Designing an antibody against a DUF3874 domain-containing protein

The surface this antibody covers is a patch of hydrophobic helical side chains, bordered by acidic residues and an N-terminal loop. It belongs to a DUF3874 domain-containing protein from Bacteroidaceae. All structures and outcomes here are computed rather than measured, with each effect judged from a predicted interface.

The target sequence is: MEEGVEFEVLVLQQYCEQWLPAKEVTDYTVFKTSQQIQDELSEMVDISINDITFNLLKIGFKIAINPEGKPAWMMQRR

The starting antibody Fv, numbered sequentially along each chain, is: VH: QVQLQESGPGLVKPSQTLSLTCSFSGFSLSTSGYGVGWIRQPSGKGLEWLAHIFSLDKTFYNPSLKSRLTISKDTSKNQVSLKITSVTAADTAVYFCARLRKKTRPFDSWGQGTLVTVSS VL: DIQMTQSTSSLSASVGDRVTITCRASQSVSKALNWYQQKPGKAVKLLIYWISNLYSGVPSRFSGSGSGTDYTLTISSLQQEDFATYFCQQIRYVPMTFGQGTKLEIK

Backbone model:
Amino acid sequence: MEEGVEFEVLVLQQYCEQWLPAKEVTDYTVFKTSQQIQDELSEMVDISINDITFNLLKIGFKIAINPEGKPAWMMQRR
Amino acid sequence: QVQLQESGPGLVKPSQTLSLTCSFSGFSLSTSGYGVGWIRQPSGKGLEWLAHIFSLDKTFYNPSLKSRLTISKDTSKNQVSLKITSVTAADTAVYFCARLRKKTRPFDSWGQGTLVTVSS
Amino acid sequence: DIQMTQSTSSLSASVGDRVTITCRASQSVSKALNWYQQKPGKAVKLLIYWISNLYSGVPSRFSGSGSGTDYTLTISSLQQEDFATYFCQQIRYVPMTFGQGTKLEIK
Repeated sequence: MEEGVEFEVLVLQQYCEQWLPAKEVTDYTVFKTSQQIQDELSEMVDISINDITFNLLKIGFKIAINPEGKPAWMMQRR
Repeated sequence: QVQLQESGPGLVKPSQTLSLTCSFSGFSLSTSGYGVGWIRQPSGKGLEWLAHIFSLDKTFYNPSLKSRLTISKDTSKNQVSLKITSVTAADTAVYFCARLRKKTRPFDSWGQGTLVTVSS
Repeated sequence: DIQMTQSTSSLSASVGDRVTITCRASQSVSKALNWYQQKPGKAVKLLIYWISNLYSGVPSRFSGSGSGTDYTLTISSLQQEDFATYFCQQIRYVPMTFGQGTKLEIK
């Protein structure tokens, strides 16, 4: 039997359920940096930038340069 | 001054839906760093975490029971409800509601529990 | 699922004794370990959270320690009101799981 998921990862997975990975920039693209995601989740959990990065890549999210010139995840609201 | 109280049907027939309500005072789910969860204890057995809910409808379920559980809140009434569908004798237990803090997640205030018996 | 094992189900002791209750996790729970007290007909009480943090209002005779898979609750001088059942709980992994309990009885 597989071990249970860490609670912090479960919280990130639930956050990600409200988003679709975007393959390219469109009018519907929402940019989120890993720091923004960490900040949004910080009320519930302390999750590292590395864990956010690892799990978002695993789900299929991709990074692009946002309008402010920073690397950010490309997302679209479900 | 934190108080939680469970209410439930006492007796439920197999295959029916068990509905439980937790009424609480001394804190609020709308603006506090707290959530409310449900834990059960079958007779002579240990404690089993069922589900908990935070503000903004962030819900968490025990994976082994997730298909049968629904947790919900009514913030204006300071109430949290749990429904368990398709009950069997294995669902006979004392049901507790308890408050938990968001980040650290201890259950720091509990109700006294309510017995639910599933019997024909 | 993480199994939490309290190897002693029942323990007899006298008022004034030092009592140690143990809890073993099937894998490391990285400090996310709580202790609770349950008495018949009463609400369950949180004693200690995250291994060793004493919850507000809990007497200082209660303490917790441990690391990795092995954790203990210690009562330094047992009082009449301490006869109860004690549970550990891990909250690192989903589902959050409890030990089966250790009942502390009057000798």

At the start, target F7 lies among heavy-chain H52, F60 and R105 and light-chain V94. The third light-chain loop, CDR-L3, makes backbone hydrogen bonds to target V5 and F7, while the third heavy-chain loop, CDR-H3, reaches the target stretch from S42 to D46. Each variant is made from, and compared with, the best design so far, called the reference.

We begin with light-chain M96F in CDR-L3, where the methionine has no consistent contact with the target. The modelled interface improves, and the substitution is kept. The new ring rests against target F7, probably supplying aromatic packing that the flexible methionine does not.

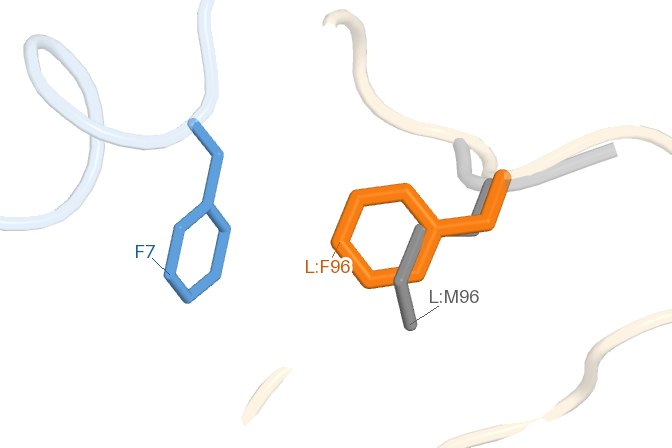
Light-chain M96F is shown beside target F7, with the old side chain in gray, the new one in orange and the target in blue. Dashes in these pictures mark polar contacts in a single prediction; some don't hold up in repeat predictions, and the text doesn't count them.

Light-chain Y93A removes a CDR-L3 ring that lies along target G4, V5 and E6. Predicted affinity is lower, so the tyrosine stays. Alanine reaches only target G4, suggesting that it is too small to cover this loop. A backbone hydrogen bond between heavy-chain K103 and target M44 also disappears.

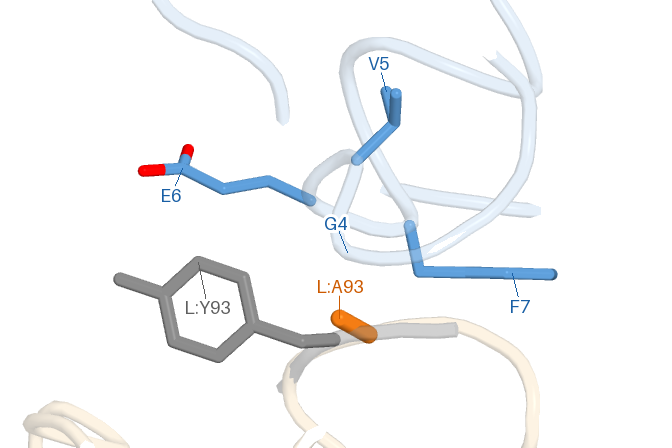
Light-chain Y93A is shown with target G4, V5, E6 and F7.

In the same loop, light-chain I91V shortens a residue that only grazes target F7. Predicted affinity is higher, and this variant becomes the reference. Valine is just as marginal a contact, but light-chain D1 gains a backbone hydrogen bond to target E2 and no longer sits near the like charge of target E3. The benefit may therefore be indirect.

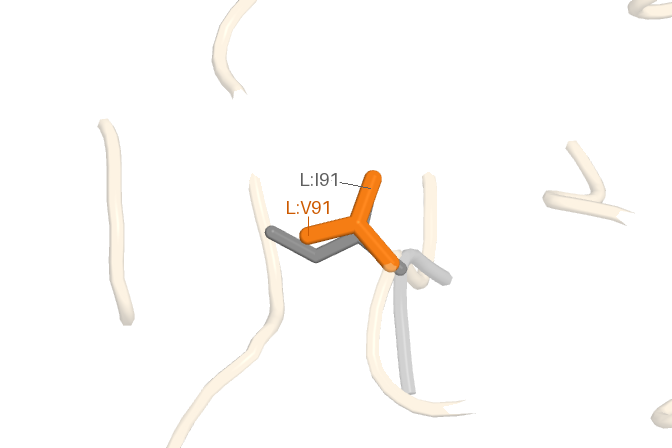
Light-chain I91V is shown, with no target residue near enough to draw.

Heavy-chain R105N replaces a CDR-H3 arginine that leans on target F7 and forms a salt bridge with target E8. The modelled interface deteriorates sharply, and arginine is retained. Asparagine still touches target F7, but it is short and neutral, and the missing salt bridge is the likely cost. Light-chain R92 also stops packing against target E6.

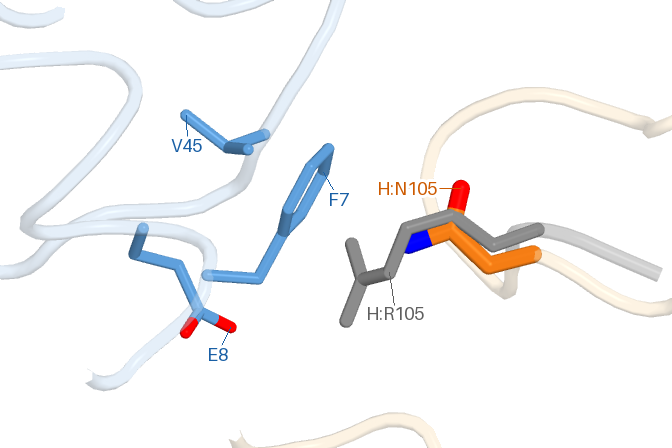
Heavy-chain R105N is shown with target F7, E8 and V45.

Heavy-chain F54Y adds a hydroxyl to a CDR-H2 ring in contact with target M44. Predicted affinity is essentially unchanged, and the reference stands. Tyrosine makes the same contact, so the hydroxyl appears to add little. Light-chain R92 loses its salt bridge to target E6 without an evident net penalty.

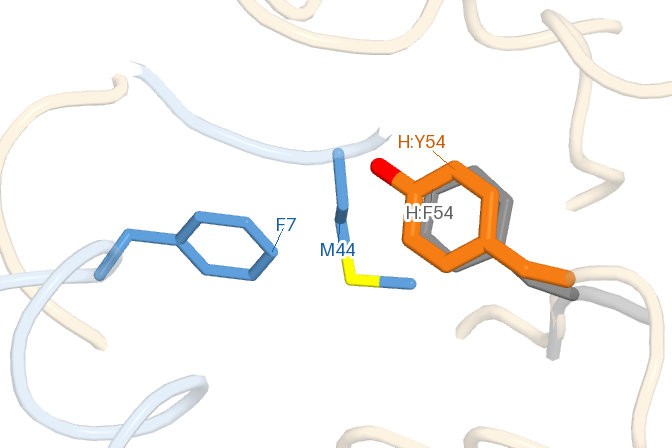
Heavy-chain F54Y is shown with target F7 and M44.

Also in CDR-H2, heavy-chain K58L replaces a lysine that lies against target M44. The modelled interface deteriorates, and the variant is set aside. Leucine keeps that contact and adds target Q14, while light-chain R92 loses its packing against target E6. The local contacts do not explain the decline.

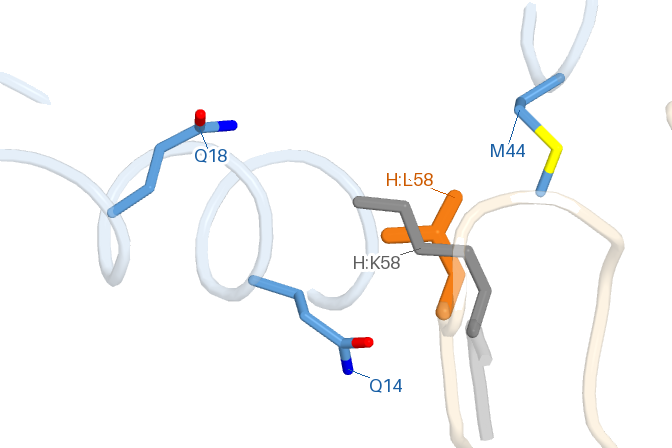
Heavy-chain K58L is shown with target Q14, Q18 and M44.

Light-chain V94K alters a CDR-L3 residue that nestles against target F7 and L10 and shares a backbone hydrogen bond with target V5. Predicted affinity is far lower, so valine remains. The variant cannot be placed reliably on the target, leaving its contacts unknown. A long, charged side chain plausibly fits poorly in this hydrophobic spot.

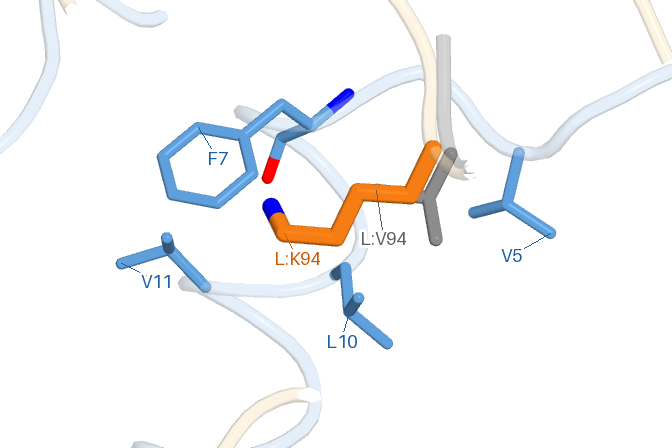
Light-chain V94K is laid onto the reference pose, with target V5, F7, L10 and V11.

One variant combines heavy-chain S32T in CDR-H1 with heavy-chain R105I. In the reference, the serine hydrogen-bonds to target E43, and the arginine engages target F7 and E8. The modelled interface deteriorates greatly, and neither substitution is kept. Neither new residue holds a lasting target contact. Heavy-chain K103 loses hydrogen bonds to target S42 and M44, and light-chain D1 trades its bond to target E2 for a place near the acidic target E3. Losing the arginine probably matters, but the threonine's share cannot be separated.

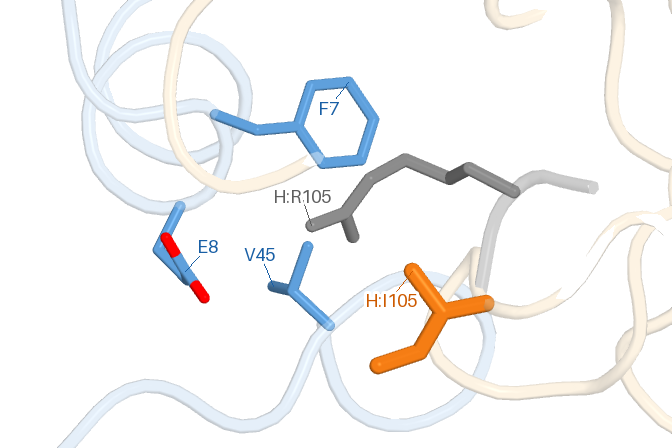
Heavy-chain R105I is shown with target F7, E8 and V45.

Heavy-chain R105H puts a small aromatic ring where arginine meets target F7 and E8. The result is much lower predicted affinity, and the reference is unchanged. No dependable binding arrangement emerges. Histidine is shorter and mostly uncharged at neutral pH, so it is probably a poor partner for target E8.

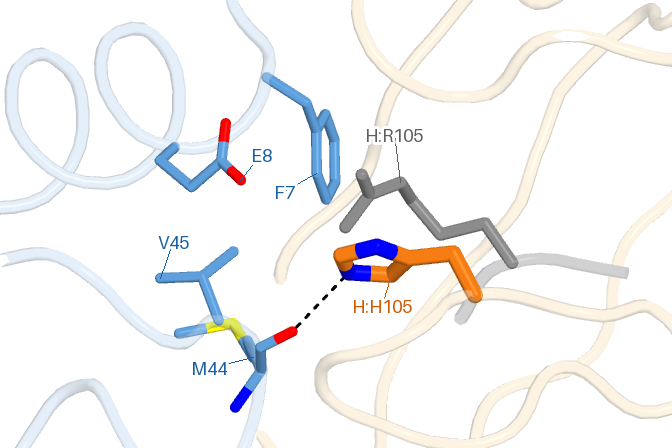
Heavy-chain R105H is shown with target F7, E8, M44 and V45.

Light-chain Y93R places a positive charge where tyrosine covers target G4, V5 and E6. The modelled interface deteriorates, and tyrosine is retained. Arginine touches all three and hydrogen-bonds to the backbone of target G4, but two backbone bonds vanish: light-chain D1 to target E2, and light-chain V94 to target V5. Taken with the alanine result, this suggests that the flat ring helps seat the target loop.

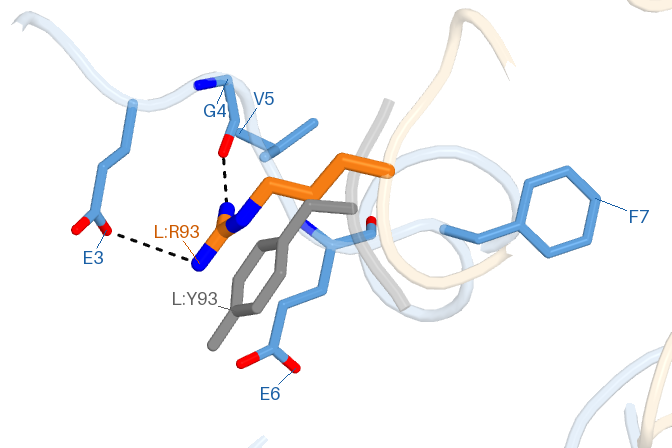
Light-chain Y93R is shown with target E3 through F7.

Light-chain Q27M and R92S come together. The glutamine, in CDR-L1, only brushes target E3. The arginine lies against target E6, forms salt bridges with target E6 and E8, and shares a backbone hydrogen bond with target F7. Predicted affinity stays about level, and the pair is not adopted. Methionine remains peripheral, and serine preserves just the backbone bond. These salt bridges seem dispensable, although the two substitutions could offset each other.

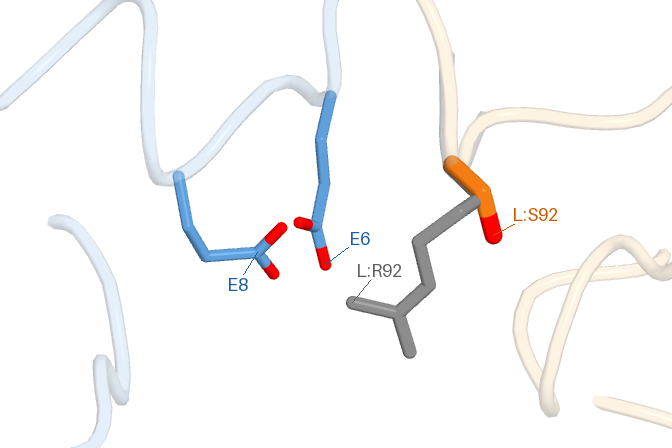
Light-chain R92S is shown with target E6 and E8.

Heavy-chain R105M exchanges the arginine beside target F7 and E8 for a long, neutral side chain. Predicted affinity is far lower, so arginine stays. Methionine maintains contact with target F7 but offers no salt bridge, and light-chain R92 loses its packing against target E6. Every replacement tried here lacks a firm positive charge, which points to the pairing with target E8 as the requirement.

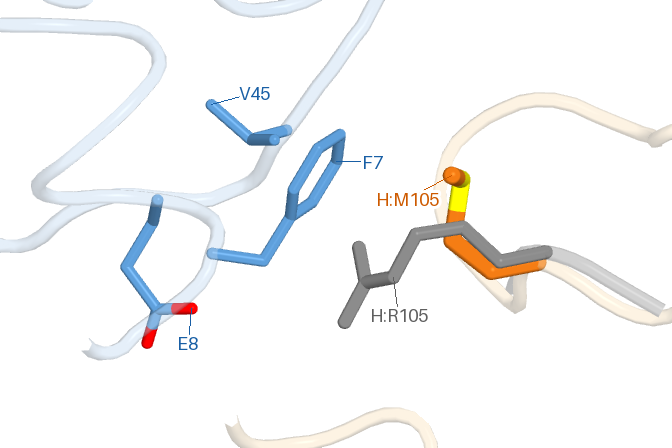
Heavy-chain R105M is shown with target F7, E8 and V45.

Heavy-chain K103S shortens a CDR-H3 lysine that forms a salt bridge with target D46, touches target E43, and hydrogen-bonds to the backbone of target S42 and M44. The modelled interface deteriorates severely, and lysine is kept. Serine manages only a hydrogen bond to target D46. Heavy-chain S55 and L56 gain contacts with target E43, and heavy-chain K102 with target S42, while light-chain R92 loses its salt bridge to target E8. These gains apparently cannot replace the lysine's reach and charge.

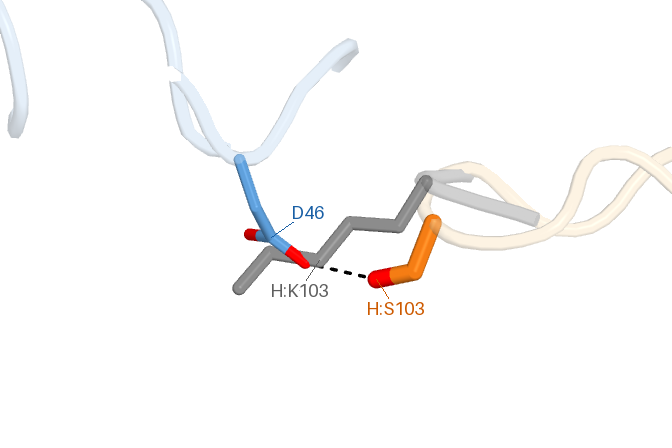
Heavy-chain K103S is shown with target D46, with the earlier binder laid onto the new pose.

Heavy-chain F54V is paired with light-chain A32K. The phenylalanine rests on target M44, whereas the alanine, in CDR-L1, has no regular target contact. The modelled interface improves, and both substitutions enter the reference. Valine still meets target M44, and the new lysine forms a salt bridge with target E8. Heavy-chain K103 gains contact with target V45 but loses its backbone bond to target M44. Packing also lapses between heavy-chain K58 and target M44, and between light-chain R92 and target E6. The added salt bridge is a plausible cause of the gain, but neither substitution is tested alone.

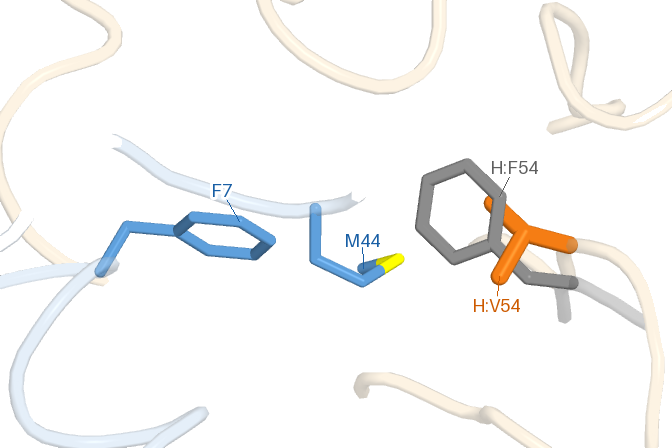
Heavy-chain F54V is shown with target F7 and M44.

Heavy-chain F60L is paired with light-chain Q27K. The CDR-H2 phenylalanine spans target F7, L10, V11, Q14 and M44, while the glutamine now skims target E2. Predicted affinity is much lower, and the reference stands. Lysine gains a salt bridge to target E3, but leucine reaches only target F7 and L10. Lost central packing probably outweighs a charge pair at the rim, though the two effects are not isolated.

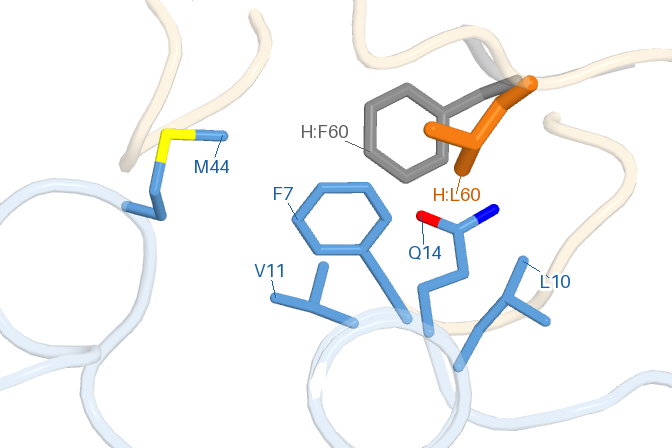
Heavy-chain F60L is shown with target F7, L10, V11, Q14 and M44.

The best design overall carries heavy-chain F54V and light-chain A32K, I91V and M96F. Its predicted affinity is far higher than that of the starting antibody, and its interface is modelled with moderate confidence.

Its sequence is: VH: QVQLQESGPGLVKPSQTLSLTCSFSGFSLSTSGYGVGWIRQPSGKGLEWLAHIVSLDKTFYNPSLKSRLTISKDTSKNQVSLKITSVTAADTAVYFCARLRKKTRPFDSWGQGTLVTVSS VL: DIQMTQSTSSLSASVGDRVTITCRASQSVSKKLNWYQQKPGKAVKLLIYWISNLYSGVPSRFSGSGSGTDYTLTISSLQQEDFATYFCQQVRYVPFTFGQGTKLEIK

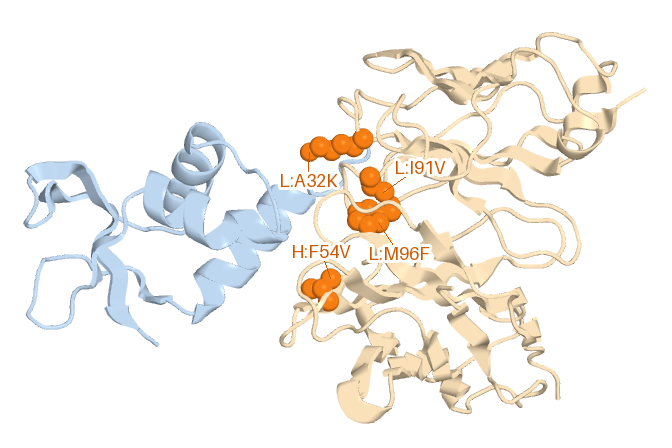
The whole final complex is shown with the target in pale blue, the binder in pale orange and the side chains that differ from the start as orange spheres.

For this target, the predictions favor a hydrophobic center around target F7 and L10, with aromatic rings at heavy-chain 60 and light-chain 96 and a compact nonpolar residue at light-chain 94. They prefer tyrosine at light-chain 93 along the target's N-terminal loop, and valine over isoleucine at light-chain 91. Around this center they favor long, positive side chains: heavy-chain R105 for target E8, possibly helped by light-chain K32, and heavy-chain K103 for target D46. Heavy-chain 54 and light-chain 92 appear more tolerant. The changes to avoid are removing the charge at heavy-chain 103 or 105, putting lysine at light-chain 94 or leucine at heavy-chain 58, and giving up broad aromatic packing for an extra charge at the edge.